# Reading an antibody interface on RidA

The target is the enamine deaminase RidA from Alphaproteobacteria. The site in question combines helical surface with neighboring loops.

Target sequence: MAKRKSINYPGFKHENPIPNASRIGNILMSSIISGRDPATSQMPPELDAQVTNIFKQIKLCVEAAGGTVDDIIKVNFWMKDPATGRKALNGEWSTMFPDPESRPARHTLALPQNAANHVTCDFTAVIGG

Starting antibody Fv: VH: QVQLQESGPGLVKPSETLSLTCTVSGFSVSRGVWHWVRQAPGKGLEWLGVILKKGKTKYNTPFTSRLTISVDTSKNQFSLKLSSVTAADTAVYYCAREYKAGFDHWGQGTLVTVSS VL: EIVLTQSPDFQSVTPKEKVTITCRASQSVYDAVHWYQQKPDQSPKLLIKHADTLESGIPSRFSGSGSGTDFTLTINSLEAEDAATYYCQQSHSWPITFGQGTKLEIK

Every structure and effect here is a computed prediction, with no binding measurements behind it. Numbering is sequential along each chain, and residues without a heavy-chain or light-chain prefix belong to the target. Each candidate is built from and compared with the template, the best design so far.

## Heavy-chain K100S

Heavy-chain Lys100, in CDR-H3, rests against Gly91, forms a salt bridge with Glu92 and makes a backbone hydrogen bond to Thr95. What happens with serine?

The replacement is predicted to stabilize the complex and enters the template. Serine loses the salt bridge but keeps the Gly91 and Thr95 contacts and adds a hydrogen bond to Gly91's backbone. A short polar group probably suits this helix better than a long, flexible charged one.

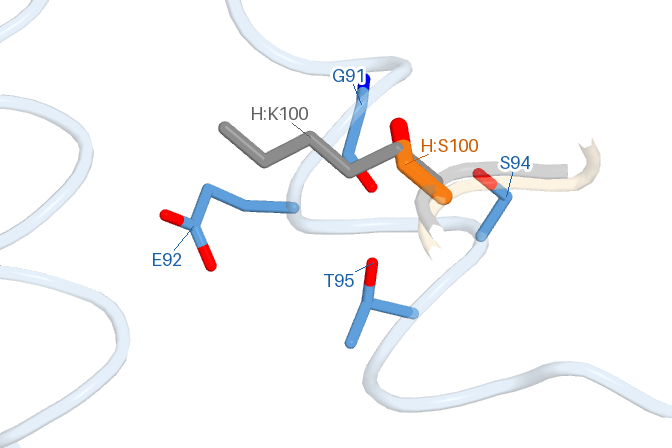
Heavy-chain K100S is shown beside Gly91, Glu92, Ser94 and Thr95, with the old side chain gray, the new one orange and target residues blue. These views use one predicted model apiece and draw its polar contacts as dashes; a bond that most other predictions lack is treated as absent in the text.

## Heavy-chain K53Y + light-chain W94V

Heavy-chain Lys53 (CDR-H2) grazes Thr95, while light-chain Trp94 (CDR-L3) covers Asp99, Pro100 and Glu101. How do tyrosine and valine compare?

They are predicted to destabilize the complex greatly, and no reliable binding arrangement emerges. Valine is probably too small to cover that loop, though tyrosine may contribute.

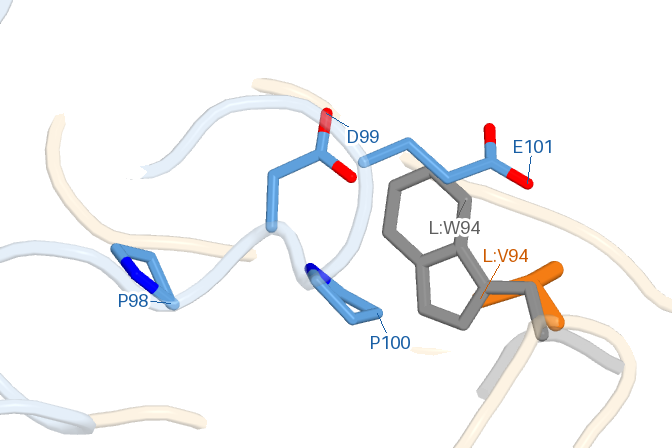
Light-chain W94V is shown with Pro98 through Glu101.

## Heavy-chain S100T + light-chain D52E

Heavy-chain Ser100 hydrogen-bonds to Gly91 and Thr95, and light-chain Asp52 (CDR-L2) forms a salt bridge with Lys87. What does an extra carbon on each do?

The pair is predicted to destabilize the complex sharply, leaving its geometry uncertain. Both replacements preserve the chemistry, suggesting that size matters for at least one position.

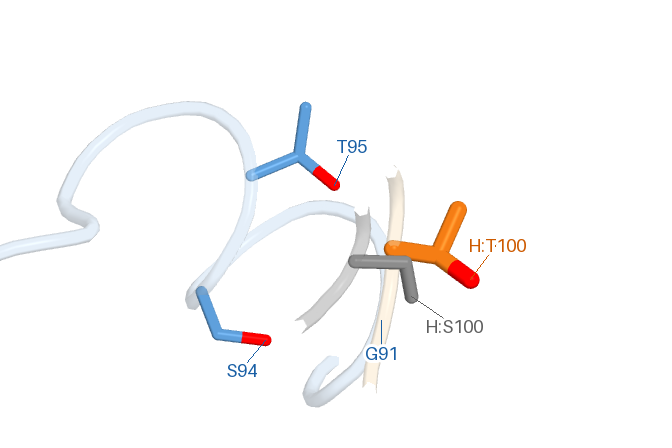
Heavy-chain S100T appears beside Gly91, Ser94 and Thr95.

## Heavy-chain A101Y + light-chain D52Y

Heavy-chain Ala101 (CDR-H3) just reaches Ser94, and light-chain Asp52 pairs with Lys87. What if both become tyrosine?

Strong destabilization is predicted, with no dependable placement of the antibody. Crowding against the helix, loss of the charge pair, or both could be responsible.

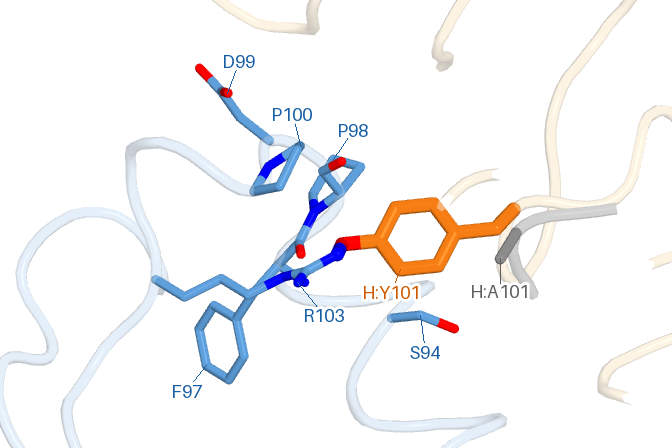
Heavy-chain A101Y is drawn with Ser94, Phe97 through Pro100, and Arg103.

## Heavy-chain L52A + K58R

In CDR-H2, heavy-chain Leu52 lies against Pro98 and Asp99, and heavy-chain Lys58 pairs with Glu101. How do alanine and arginine fare?

This candidate is predicted to destabilize the complex. Arginine keeps the Glu101 salt bridge, but alanine makes no lasting contact, and heavy-chain Lys56 loses its bridge to Asp99. Lost leucine packing seems the likelier cause, although neither replacement is tested alone.

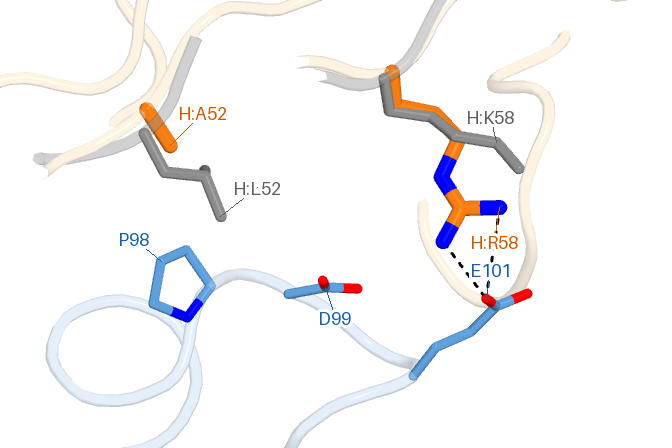
Heavy-chain L52A + K58R is shown with Pro98, Asp99 and Glu101.

## Light-chain Y30K + D31E

In CDR-L1, light-chain Tyr30 brushes Arg86 and Asn90, while light-chain Asp31 pairs with Lys87 and hydrogen-bonds to Asn90. What do lysine and glutamate bring?

Together they are predicted to destabilize the complex severely, and the new contacts cannot be assigned. Arg86 and Lys87 may repel the lysine, or the longer acid may fit poorly.

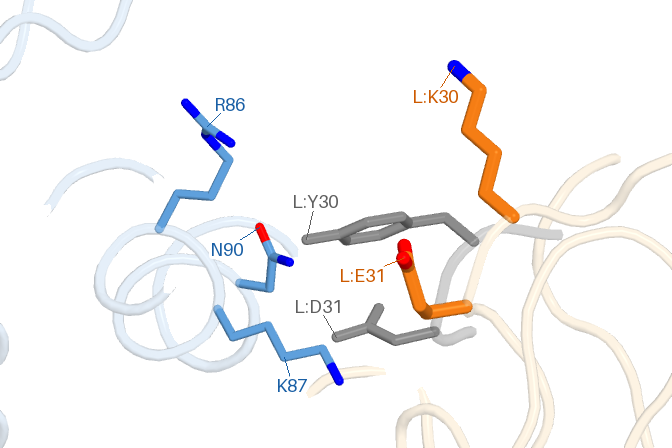
Light-chain Y30K + D31E appears with Arg86, Lys87 and Asn90.

## Light-chain W94K

Light-chain Trp94 lies across Pro100 and the acidic Asp99 and Glu101. How does positively charged lysine compare?

It is predicted to destabilize the complex greatly, yielding no trustworthy bound structure. A complementary charge apparently cannot substitute for the broad ring.

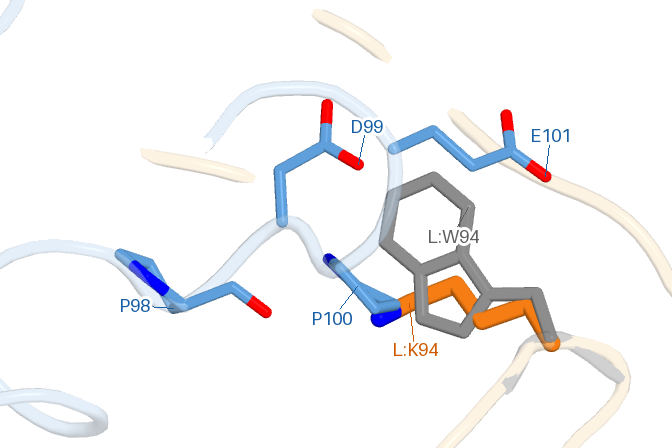
Light-chain W94K is laid onto the template's pose beside Pro98 through Glu101.

## Light-chain Y30R

Light-chain Tyr30 only skims Arg86 and Asn90. What follows from arginine here?

This lone replacement is predicted to destabilize the complex strongly. Arginine finds no persistent partner, and losing such faint contacts does not explain so large an effect. Repulsion from Arg86 and Lys87 is plausible and would also fit the Y30K candidate.

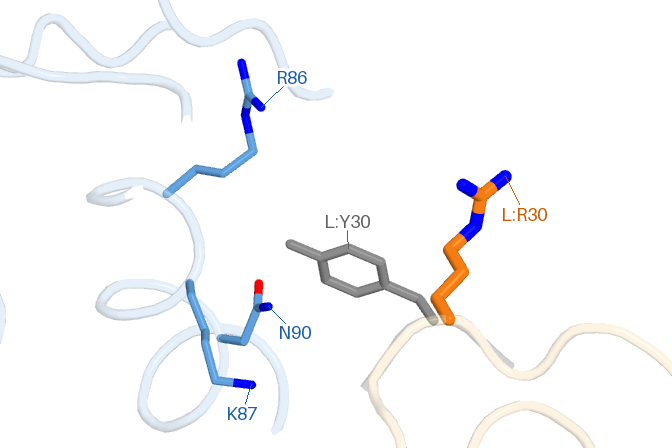
Light-chain Y30R is drawn with Arg86, Lys87 and Asn90.

## Heavy-chain Y99Q + A101H

In CDR-H3, heavy-chain Tyr99 leans on Thr95 and heavy-chain Ala101 grazes Ser94. What happens with glutamine and histidine?

The prediction is a much less stable complex of uncertain structure. Glutamine gives up aromatic packing, and histidine, like tyrosine before it, may be too bulky for alanine's place.

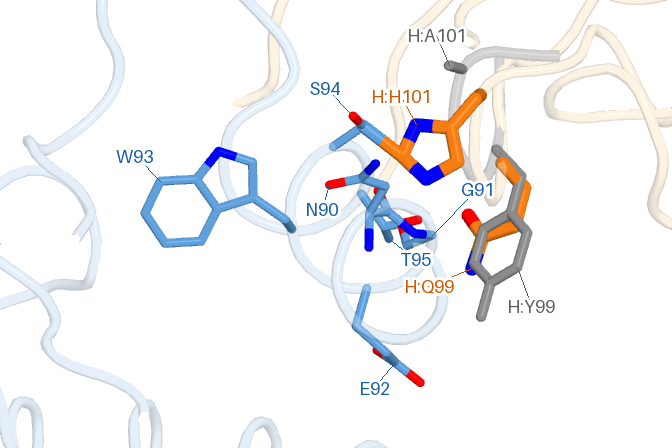
Heavy-chain Y99Q + A101H is shown with Asn90 through Thr95.

## Heavy-chain K56N + light-chain H50D

Heavy-chain Lys56 (CDR-H2) pairs with Asp99. Light-chain His50 (CDR-L2) makes a backbone hydrogen bond to Lys87 and sits against Asn90 and Gly91. How do asparagine and aspartate serve?

They are predicted to destabilize the complex heavily, with no convincing docked arrangement. The missing positive charge and the missing ring are both possible causes.

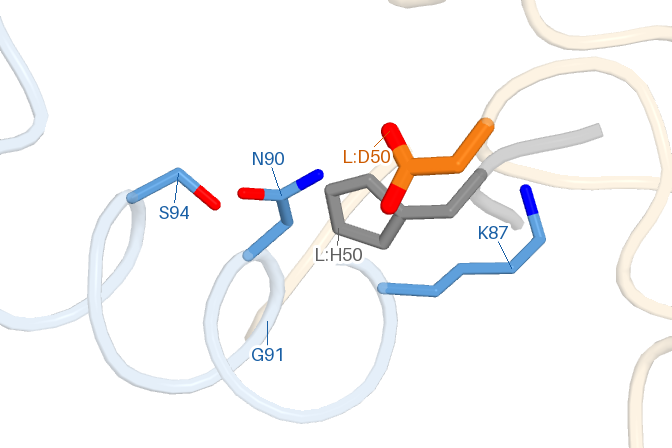
Light-chain H50D appears with Lys87, Asn90, Gly91 and Ser94.

## Light-chain W94H

Light-chain Trp94 spans Asp99, Pro100 and Glu101. What about histidine, another aromatic residue?

It is predicted to destabilize the complex, though less than lysine does. The smaller ring contacts only Pro100. Taken with the valine and lysine candidates, this suggests that the loop favors a wide, flat surface.

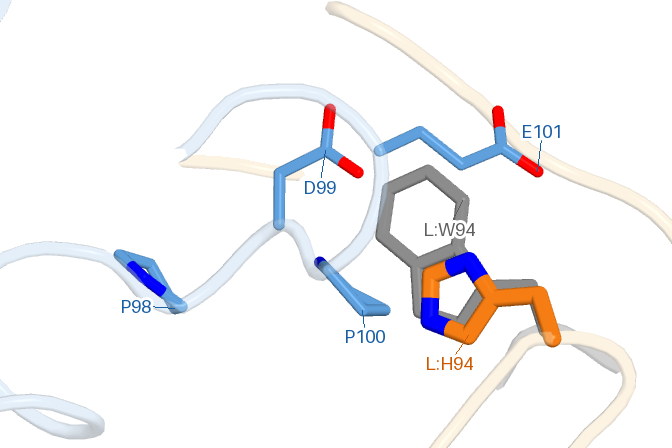
Light-chain W94H is shown with Pro98 through Glu101.

## Heavy-chain V33T + S100K

Heavy-chain Val33 (CDR-H1) rests on Pro98, and heavy-chain Ser100 bonds to Gly91 and Thr95. What comes of introducing threonine and restoring lysine?

The combination is predicted to destabilize the complex. Threonine scarcely reaches Pro98, while lysine regains the Glu92 salt bridge at the expense of the Gly91 hydrogen bond. This agrees with the earlier preference for serine, but leaves threonine's share unknown.

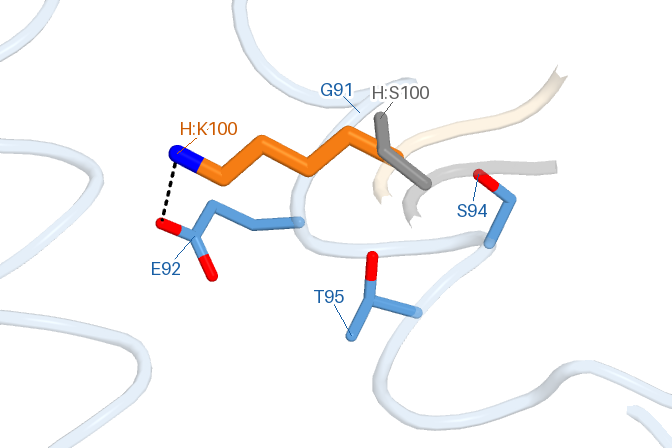
Heavy-chain S100K is drawn with Gly91, Glu92, Ser94 and Thr95.

## Heavy-chain L52G + K56A

Heavy-chain Leu52 contacts Pro98 and Asp99, and heavy-chain Lys56 pairs with Asp99. What does trimming them to glycine and alanine do?

It is predicted to destabilize the complex greatly, leaving the binding mode unresolved. Removing packing and charge from the same target loop is the likely reason, and glycine may also loosen CDR-H2.

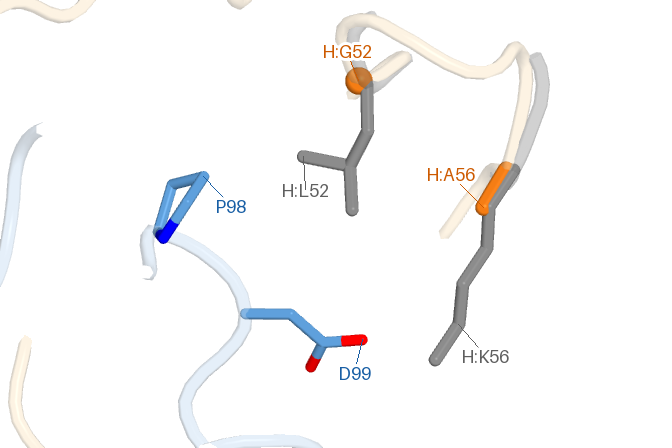
Heavy-chain L52G + K56A is laid onto the template's pose beside Pro98 and Asp99.

## Heavy-chain K53R + light-chain Y30W

Heavy-chain Lys53 lightly touches Thr95, as light-chain Tyr30 does Arg86 and Asn90. How do arginine and tryptophan fare?

This candidate is predicted to stabilize the complex and becomes the template. Arginine hydrogen-bonds to the backbone of Thr95 and Met96 and lies against Pro98. Tryptophan only brushes Arg103, and light-chain Asp31 loses its hydrogen bond to Asn90. Arginine's guanidinium group suits exposed carbonyls at a helix end and may explain the gain, although its effect is not isolated.

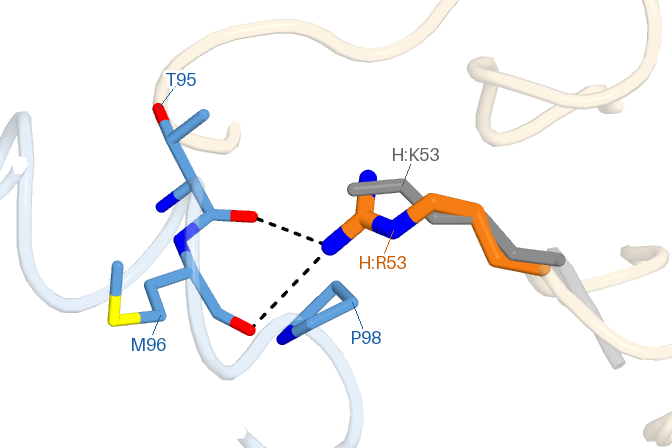
Heavy-chain K53R appears with Thr95, Met96 and Pro98.

## Light-chain W30Y + D31P

Light-chain Trp30 grazes Arg103, and light-chain Asp31 still pairs with Lys87. What happens when tyrosine returns with proline beside it?

The replacements are predicted to stabilize the complex, and both are kept. Tyrosine has no lasting contact, and proline gives up the salt bridge and only skims Asn90. Elsewhere, heavy-chain Ser100 gains a hydrogen bond to Thr95, and heavy-chain Ala101 a backbone hydrogen bond to Ser94. Heavy-chain Arg53 loses its Pro98 packing, and light-chain His50 its bond to Lys87. Local contacts do not explain the gain; proline may stiffen CDR-L1 and shift how CDR-H3 settles.

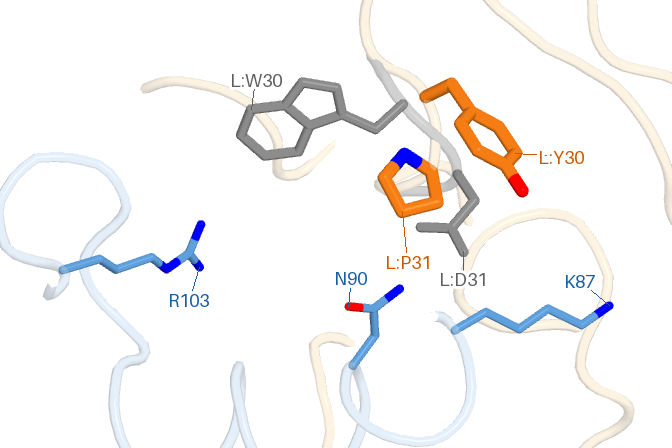
Light-chain W30Y + D31P is shown with Lys87, Asn90 and Arg103.

## What this target wants from a binder

The best design carries heavy-chain K53R + K100S and light-chain D31P. Its complex is predicted to be far more stable than the starting one, with a confidently modelled interface.

Final sequence: VH: QVQLQESGPGLVKPSETLSLTCTVSGFSVSRGVWHWVRQAPGKGLEWLGVILRKGKTKYNTPFTSRLTISVDTSKNQFSLKLSSVTAADTAVYYCAREYSAGFDHWGQGTLVTVSS VL: EIVLTQSPDFQSVTPKEKVTITCRASQSVYPAVHWYQQKPDQSPKLLIKHADTLESGIPSRFSGSGSGTDFTLTINSLEAEDAATYYCQQSHSWPITFGQGTKLEIK

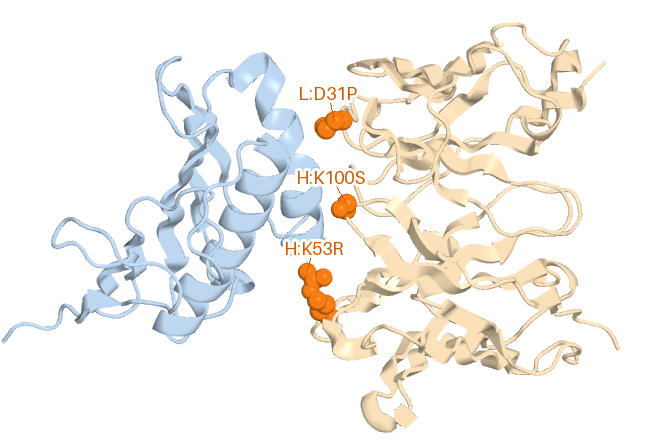
The whole final complex shows the target in pale blue, the binder in pale orange and side chains that differ from the start as orange spheres.

On the loop from Pro98 to Glu101, the predictions favor the broad ring of light-chain Trp94 and nonpolar packing from heavy-chain Val33 and Leu52. Positive charges border this patch: heavy-chain Lys56 and Lys58 pair with the target's Asp99 and Glu101. Heavy-chain Lys54, never varied, engages Asp70 and Thr68.

Along the helical surface, they favor small residues at heavy-chain Ser100 and Ala101, with heavy-chain Arg53 donating hydrogen bonds to the target backbone. Rings at heavy-chain Tyr99 and light-chain His50 supply packing, the short acid of light-chain Asp52 meets Lys87, and light-chain position 31 accommodates proline. Apart from the serine, these preferences rest on paired replacements and are less certain.

The predictions disfavor shrinking the side chains that cover the loop, adding bulk at heavy-chain positions 100 and 101, and placing positive charge at light-chain position 30. A salt bridge alone is a poor guide, since the best design gives up the starting bridges from heavy-chain Lys100 and light-chain Asp31.